# Changing a minibinder against an OmpA-like domain

The surface our binder covers belongs to an OmpA-like domain-containing protein from Gammaproteobacteria. It is mostly helical, with lysines and arginine at one end, small and aromatic side chains through the middle, and aspartates along an edge. Every structure and binding outcome here is computed, not measured.

Target sequence: MKQLTLIILFLTGINVAYAQTTLPFPTTEAEIVQALTPQPDSQRQRKGFGTEGKGVKAIRDDNPKVGALILFDFNSAQIKSESYSLLREFANALQGGLSDTQIIIAGHTDNSGTEAYNLKLSKQRARAVRAFLISAYDIADNRLTIKAFGESQPIETNNTESGQMKNRRVEFIRE

Starting binder: MTLEERHEAKFLRIVKNFRRVPLNDSEDDDESPDELDEIHKKIFSSIIKNFLLEVEEDIKKAQ

Structure prediction before any mutation:
Amino acid sequence: MKQLTLIILFLTGINVAYAQTTLPFPTTEAEIVQALTPQPDSQRQRKGFGTEGKGVKAIRDDNPKVGALILFDFNSAQIKSESYSLLREFANALQGGLSDTQIIIAGHTDNSGTEAYNLKLSKQRARAVRAFLISAYDIADNRLTIKAFGESQPIETNNTESGQMKNRRVEFIRE
Amino acid sequence: MTLEERHEAKFLRIVKNFRRVPLNDSEDDDESPDELDEIHKKIFSSIIKNFLLEVEEDIKKAQ
């Protein structure tokens, strides 16, 4: 009786304890700073044991990252004015609690259009966000690099409008 | 510094910073000069619209 009860609780505990980490979409300076602040090393997960030599920068799965639903005109890199306040919050975070950080701006699309077209569009959108932060808010240009993934990295299903909206995102990744 | 002088200084800084931003930073880009010019205009247009909205907000707060 006791051993069987212990085994059942153990199995259900293991099955329920799956990873629950989702990509956060912070919208305020304080939330952005918090989400991009590294956890203590004892809580980090690492995939593979690569050499961390000088000048080698890689995106690791334990690097802090956030999503941003930055709105663009259809098939364009022109940022809609509805997203200016969100970009101001990111700029304030980069000038305050995240000062002296290196940030990758990663562009993503849904699966509408070709892979080649979406890769190009995501690159142009990442460039636009980088240019906006540098020009409008005087973020040092050497702090910001871009990556482009097109449709290759969905975080939601592309079979619904709400899933597609989440996939049409920019990610900010702290190196 | 007056509010107007601060806005003029910020406008000049925006333009100076924008000229430093590379828009063709990939060796495999197939974008034509005309395509790059259109992208450049759209990015700058967004940045200037943002500045003008901030100017409007600042003027309203000073009243």
């Amino acid at each position: 009786m006791k051993q069987l009860t212990l085994i059942i609780l153990f199995l259900t505990g293991i099955n329920v304890a799956y990873a629950q980490t989702t990509l956060p979409f912070p919208t305020t300076e304080a939330e952005i700073v918090q989400a991009l602040t590294p956890q203590p090393d004892s809580q980090r997960q690492r995939k593979g044991f690569g050499t961390e030599g000088k000048g080698v920068k890689a995106i690791r799965d334990d690097n802090p990252k956030v999503g941003a639903l930055i709105l663009f005109d259809f098939n364009s890199a022109q940022i809609k004015s509805e997203s200016y306040s969100l970009l101001r919050e990111f700029a304030n975070a980069l000038q305050g609690g995240l000062s002296d950080t290196q940030i990758i701006i990663a562009g993503h699309t849904d699966n509408s259009g070709t892979e080649a077209y979406n890769l190009k569009l995501s690159k142009q959108r990442a460039r636009a966000v980088r240019a906006f932060l540098i020009s409008a808010y005087d973020i040092a240009d050497n702090r910001l690099t871009i990556k482009a993934f097109g449709e290759s990295q969905p975080i939601e299903t592309n079979n619904t409008e709400s899933g597609q909206m989440k996939n049409r995102r920019v990610e900010f990744i702290r190196e | 510094m007056t509010l107007e002088e601060r806005h003029e200084a910020k406008f000049l800084r925006i333009v100076k910073n924008f000229r430093r931003v590379p828009l063709n930073d990939s060796e495999d880009d197939d974008e034509s000069p005309d395509e790059l010019d259109e992208i450049h205009k759209k990015i700058f247009s967004s940045i200037i619209k943002n500045f003008l909205l901030e100017v409007e907000e600042d003027i309203k707060k000073a009243q």

The binder is two helices joined by a loop. Its positions run to 63, so any higher number belongs to the target. Each trial alters the working design, the best so far, and is judged against it. Only changes that improve it carry forward.

1. What is I39→V/S46→D likely to do to binding? Likely nothing. In the second helix, the shorter valine nearly loses target Q124, while aspartate keeps serine's hydrogen bonds to I79 and Y84 and adds one to Q78. Loss and gain may cancel.

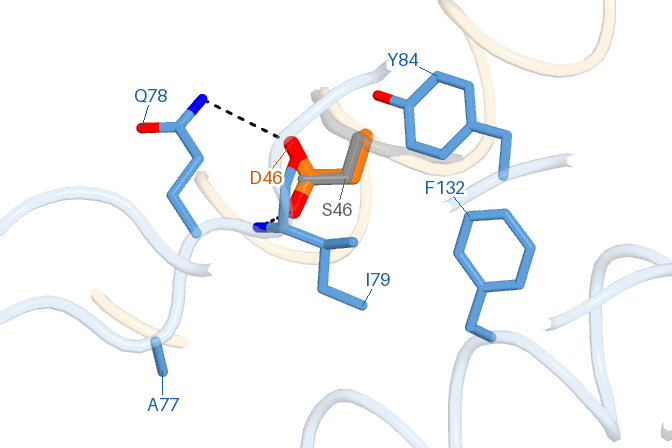
S46→D beside target Q78, I79 and Y84, with the old side chain gray, the new one orange and target residues blue. The close-ups each come from a single predicted structure, whose polar contacts are dashed; the text follows the consensus of the predictions, so the two can differ.

2. Would you expect L53→F/E54→K to favor binding? The prediction is neutral. Late in the second helix, phenylalanine rests against target S81 as well as Y84, while lysine gives up glutamate's hydrogen bond to Y137. That bond seems dispensable here.

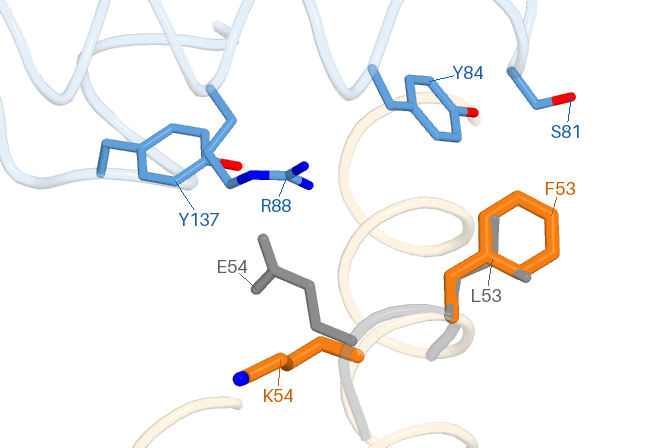
L53→F/E54→K beside target S81, Y84 and Y137.

3. Is the predicted effect of F18→V/D25→I/N50→M on affinity positive, negative or null? Strongly negative. Isoleucine reaches target R130 and methionine A136, but valine scarcely meets S135, where phenylalanine lay. Binder I14 also loses its backbone hydrogen bond to S135, and R20 its salt bridge to D141. Shrinking position 18 may unseat the first helix, though no change is isolated.

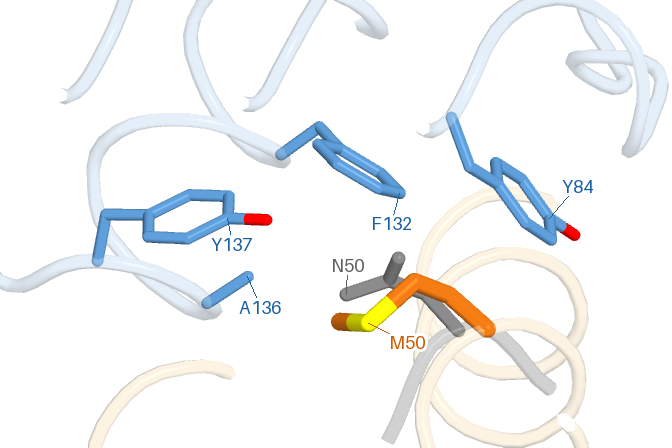
N50→M among target Y84, F132 and A136.

4. Does K10→P/L53→F give the target a stronger partner? No, a far weaker one is predicted. Phenylalanine now leaves target Y84 and only grazes R88, although trial 2 tolerated the same change. Binder K10 made little contact, so proline may do its harm by disrupting the first helix, since it lacks a backbone amide hydrogen.

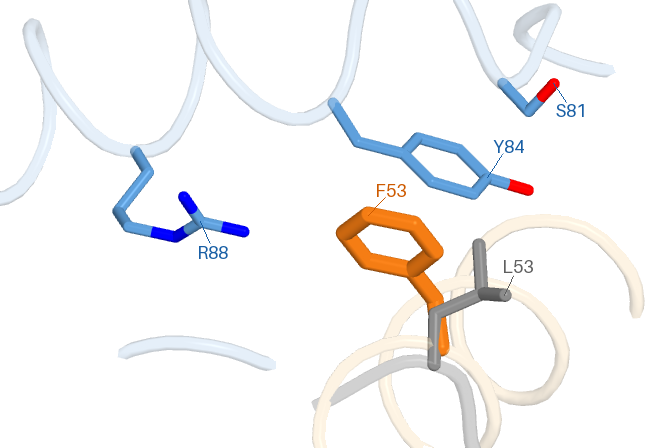
L53→F near target S81, Y84 and R88.

5. What is F18→M/E31→Q/E54→K likely to do to binding? Likely diminish it greatly. In the loop, uncharged glutamine loses the salt bridge to target R127 and the hydrogen bond to Q124. Lysine again drops Y137. Methionine still lies against S135, but binder I14 and R20 lose their bonds as in trial 3. We cannot apportion the blame.

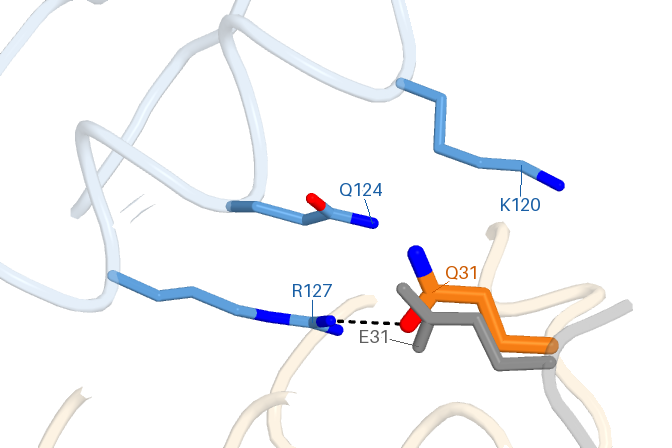
E31→Q facing target K120, Q124 and R127.

6. Could you say whether D29→S/E31→A favors binding? It is computed to neither help nor harm. Both loop positions let go of the target, giving up salt bridges to K123 and R127. Perhaps such exposed pairs gain little over contact with water. Losing E31's contacts is therefore unlikely to explain trial 5 by itself.

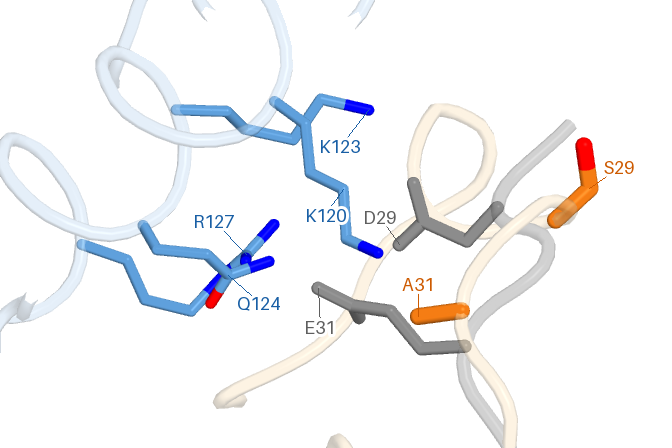
D29→S/E31→A opposite target K120, K123, Q124 and R127.

7. Is the modelled effect of N17→K/F18→L on affinity positive, negative or null? Negative, by a wide margin. Lysine forms a salt bridge with target D138 but loses asparagine's hydrogen bond to the I134 backbone. Leucine still touches S135, yet binder I14's bond there disappears. A close fit of the first helix may matter more than an added charge pair.

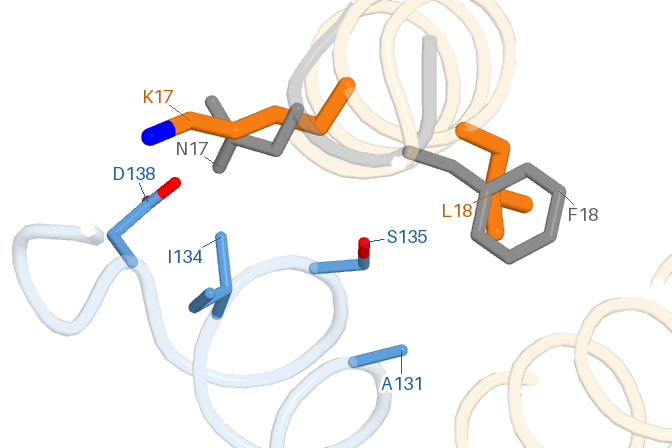
N17→K/F18→L against target I134, S135 and D138.

8. Does I14→L/S46→A/L53→M make a stronger partner than the working design? No, an equivalent one is expected. Alanine cannot keep serine's hydrogen bond to target I79 but nestles against Y84 and F132, and methionine stays on Y84. Position 14 loses its bond to S135, so that loss alone probably did not cause the earlier setbacks.

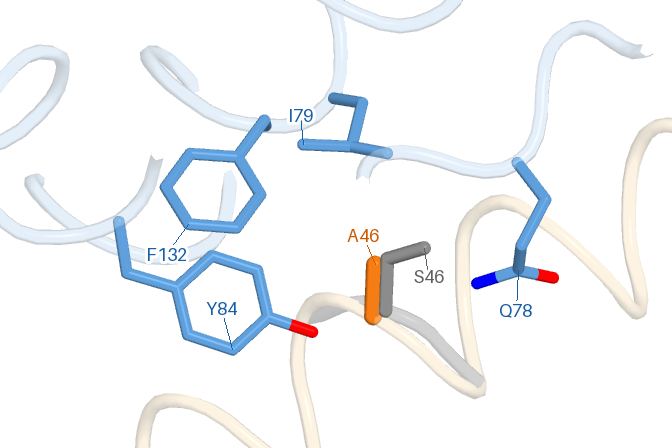
S46→A beside target I79, Y84 and F132.

9. What is N17→R/N24→R/K49→Q likely to do to binding? Likely enhance it, and this becomes the working design. Arginine has several hydrogen-bond donors, and R17 reaches the backbones of target I134 and S135 while pairing with D138. Q49 adds a hydrogen bond to Y84, and R24 merely brushes R127. The new bonds plausibly outweigh binder R20's lost bridge to D141, but the credit belongs to the set.

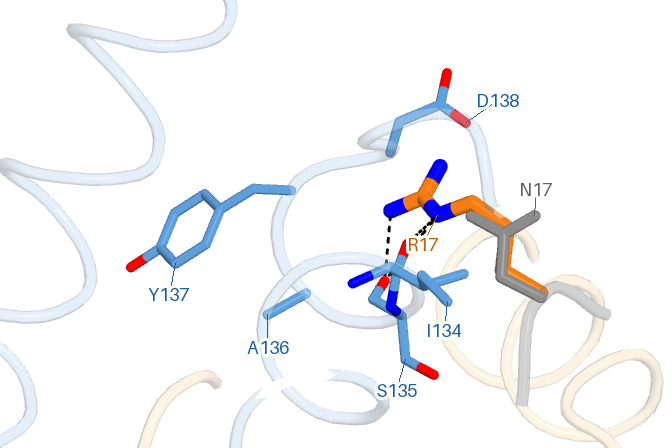
N17→R alongside target I134, S135 and D138.

10. Would you call I39→Y/E54→F favorable for binding? The prediction is neither favorable nor harmful. Tyrosine extends to target A77 and hydrogen-bonds to the Q124 backbone, while phenylalanine forfeits glutamate's polar links to R88 and Y137. The two ends of the second helix may offset each other.

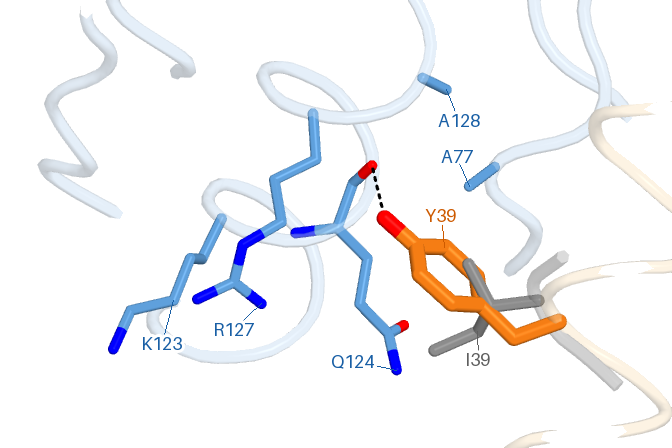
I39→Y near target A77 and Q124.

11. Is the computed effect of P22→V/L23→K on affinity positive, negative or null? Positive, and both changes join the working design. Neither new residue holds a lasting target contact, and position 23 loses its backbone bond to target R127. Instead, binder D25 and L36 settle against R127. The benefit looks indirect, perhaps a reshaping of the first helix's end once proline and leucine are replaced.

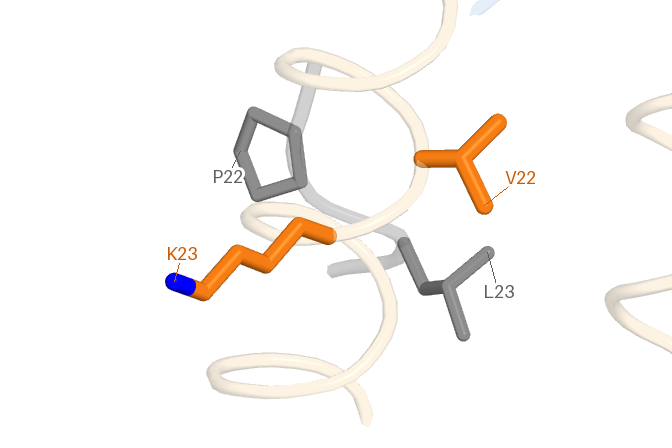
P22→V/L23→K, with the old binder laid onto the new pose.

12. Does R17→Y/L36→D/I47→Y give the target a stronger partner? No, a much weaker one is predicted. The binder cannot be placed reliably, so only the old contacts guide us. R17 bonded to the target backbone, L36 leaned on R127, and I47 sat against F132 and S135. A charge at 36 or a bulky ring at 47 could spoil that packing.

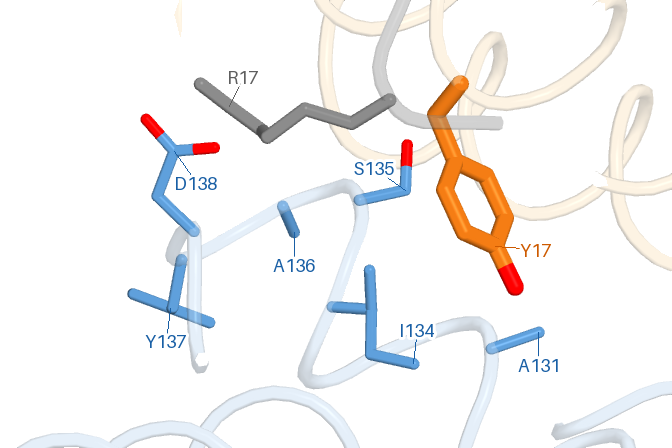
R17→Y in an uncertain placement, with target I134, S135 and D138.

13. What is R17→N/V21→I likely to do to binding? Likely very little. Asparagine hydrogen-bonds to target D138 and the I134 backbone, while isoleucine covers A131 and I134 as valine did. Arginine thus appears optional here, which cautions against crediting it alone for trial 9.

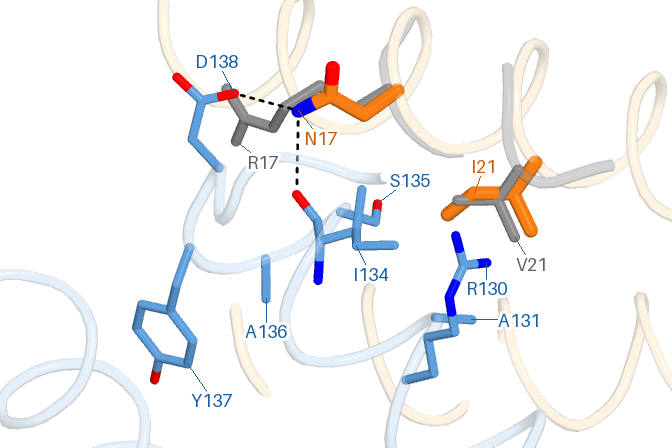
R17→N/V21→I against target A131, I134, S135 and D138.

14. Can you tell whether R24→M/D25→E favors binding? It comes out neutral in the prediction. Methionine removes a positive charge near target R130 and lies against R130 and D141, while glutamate preserves the salt bridge to R127. The apparent repulsion probably costs little.

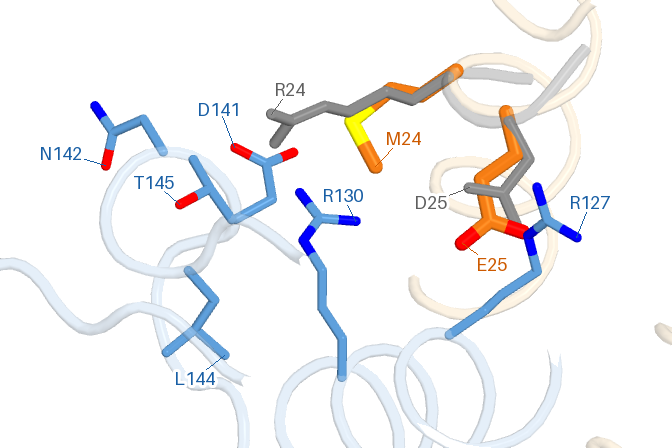
R24→M/D25→E beside target R127, R130 and D141.

15. Is the expected effect of F18→M/R24→K on affinity positive, negative or null? Null. Methionine takes over phenylalanine's contact with target S135, and lysine only skims D141. The ring at 18 seems unnecessary in this working design, although the same change was part of trial 5's large loss.

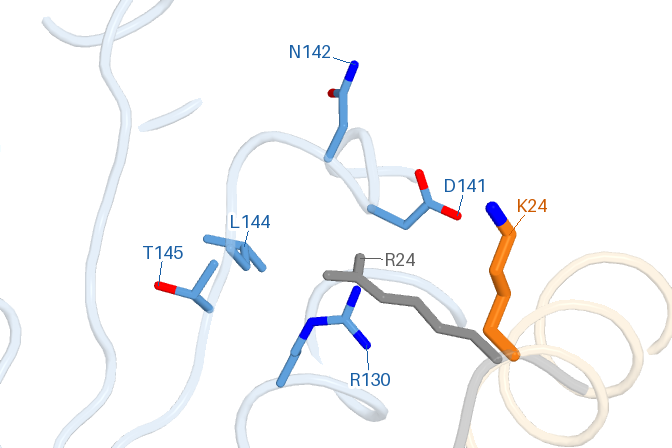
R24→K near target R130 and D141.

16. Does R17→Y/I39→L/N50→Y make a stronger partner than the working design? No, a weaker one is predicted. Leucine adds contact with target R127, and Y50 reaches A136 and hydrogen-bonds to Y137. Y17, however, loses arginine's bonds to the I134 and S135 backbones. That loss may outweigh the added packing, though bulk at 50 could also hurt.

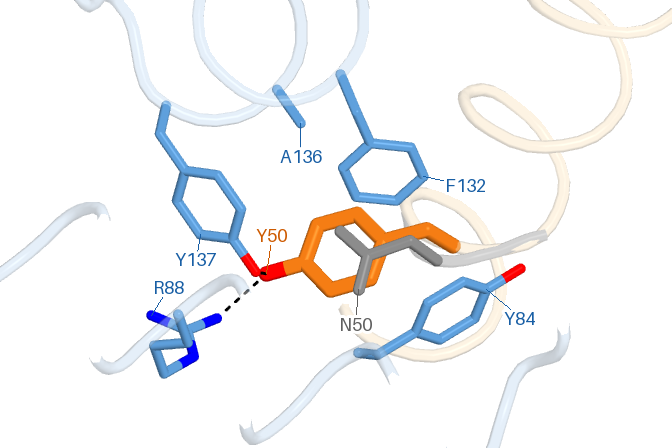
N50→Y among target Y84, F132, A136 and Y137.

17. What is I14→V/E31→Y/S46→K likely to do to binding? Likely nothing. Valine meets target S135, and tyrosine trades a salt bridge for packing along K120, Q124 and R127. Lysine leaves F132 for Q78 while retaining hydrogen bonds to I79 and Y84. All three positions again look accommodating.

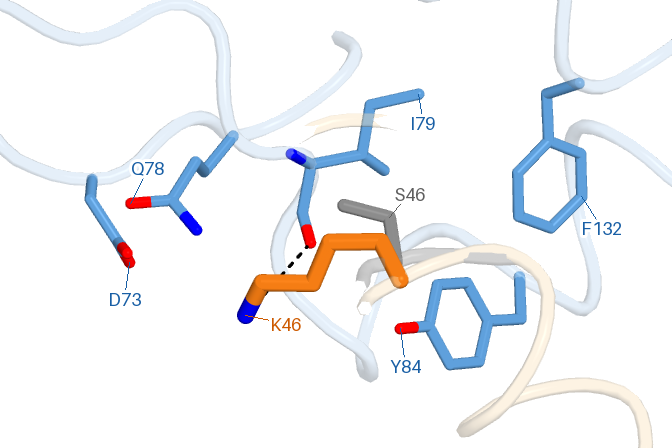
S46→K beside target Q78, I79, Y84 and F132.

The best design comes from trial 11 and carries N17→R/P22→V/L23→K/N24→R/K49→Q. It is predicted to bind far better than the start, with a confidently modelled interface.

Final sequence: MTLEERHEAKFLRIVKRFRRVVKRDSEDDDESPDELDEIHKKIFSSIIQNFLLEVEEDIKKAQ

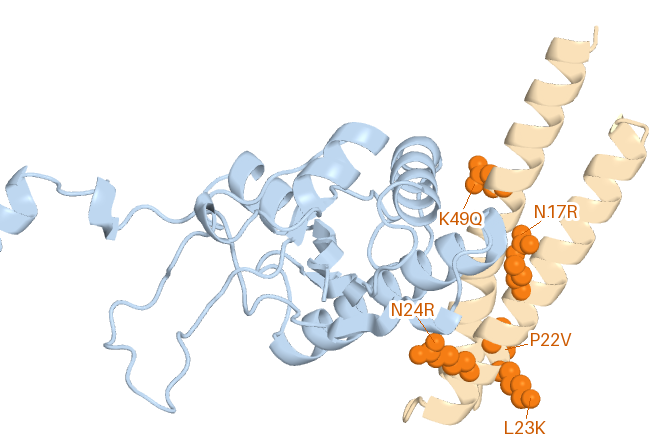
The final complex, with the target pale blue, the binder pale orange and side chains that differ from the start as orange spheres.

So what does this target want? Along the binder's first helix, the predictions favor arginine or asparagine at 17, hydrogen-bonding to the backbone of target I134. They favor phenylalanine at 18 against S135, with methionine tolerated in the improved design, and valine or isoleucine at 21 over A131 and I134. Valine and lysine at 22 and 23 help as a pair, apparently indirectly.

On the second helix, the favored design sets hydrophobic L36, I39, I43 and I47 along the target helix from Q124 to S135, and gathers S46, Q49, N50 and L53 around Y84. Acidic residues in and around the binder's loop face target K120, K123 and R127, although those at 29 and 31 can be spared. Positions 14, 24, 39, 46 and 54 accept several side chains.

The predictions disfavor combinations containing proline at 10, lysine or tyrosine at 17, valine or leucine at 18, larger residues at 50, or aspartate at 36 with tyrosine at 47. None of these was tried alone, so each remains a suspect rather than a proven cause.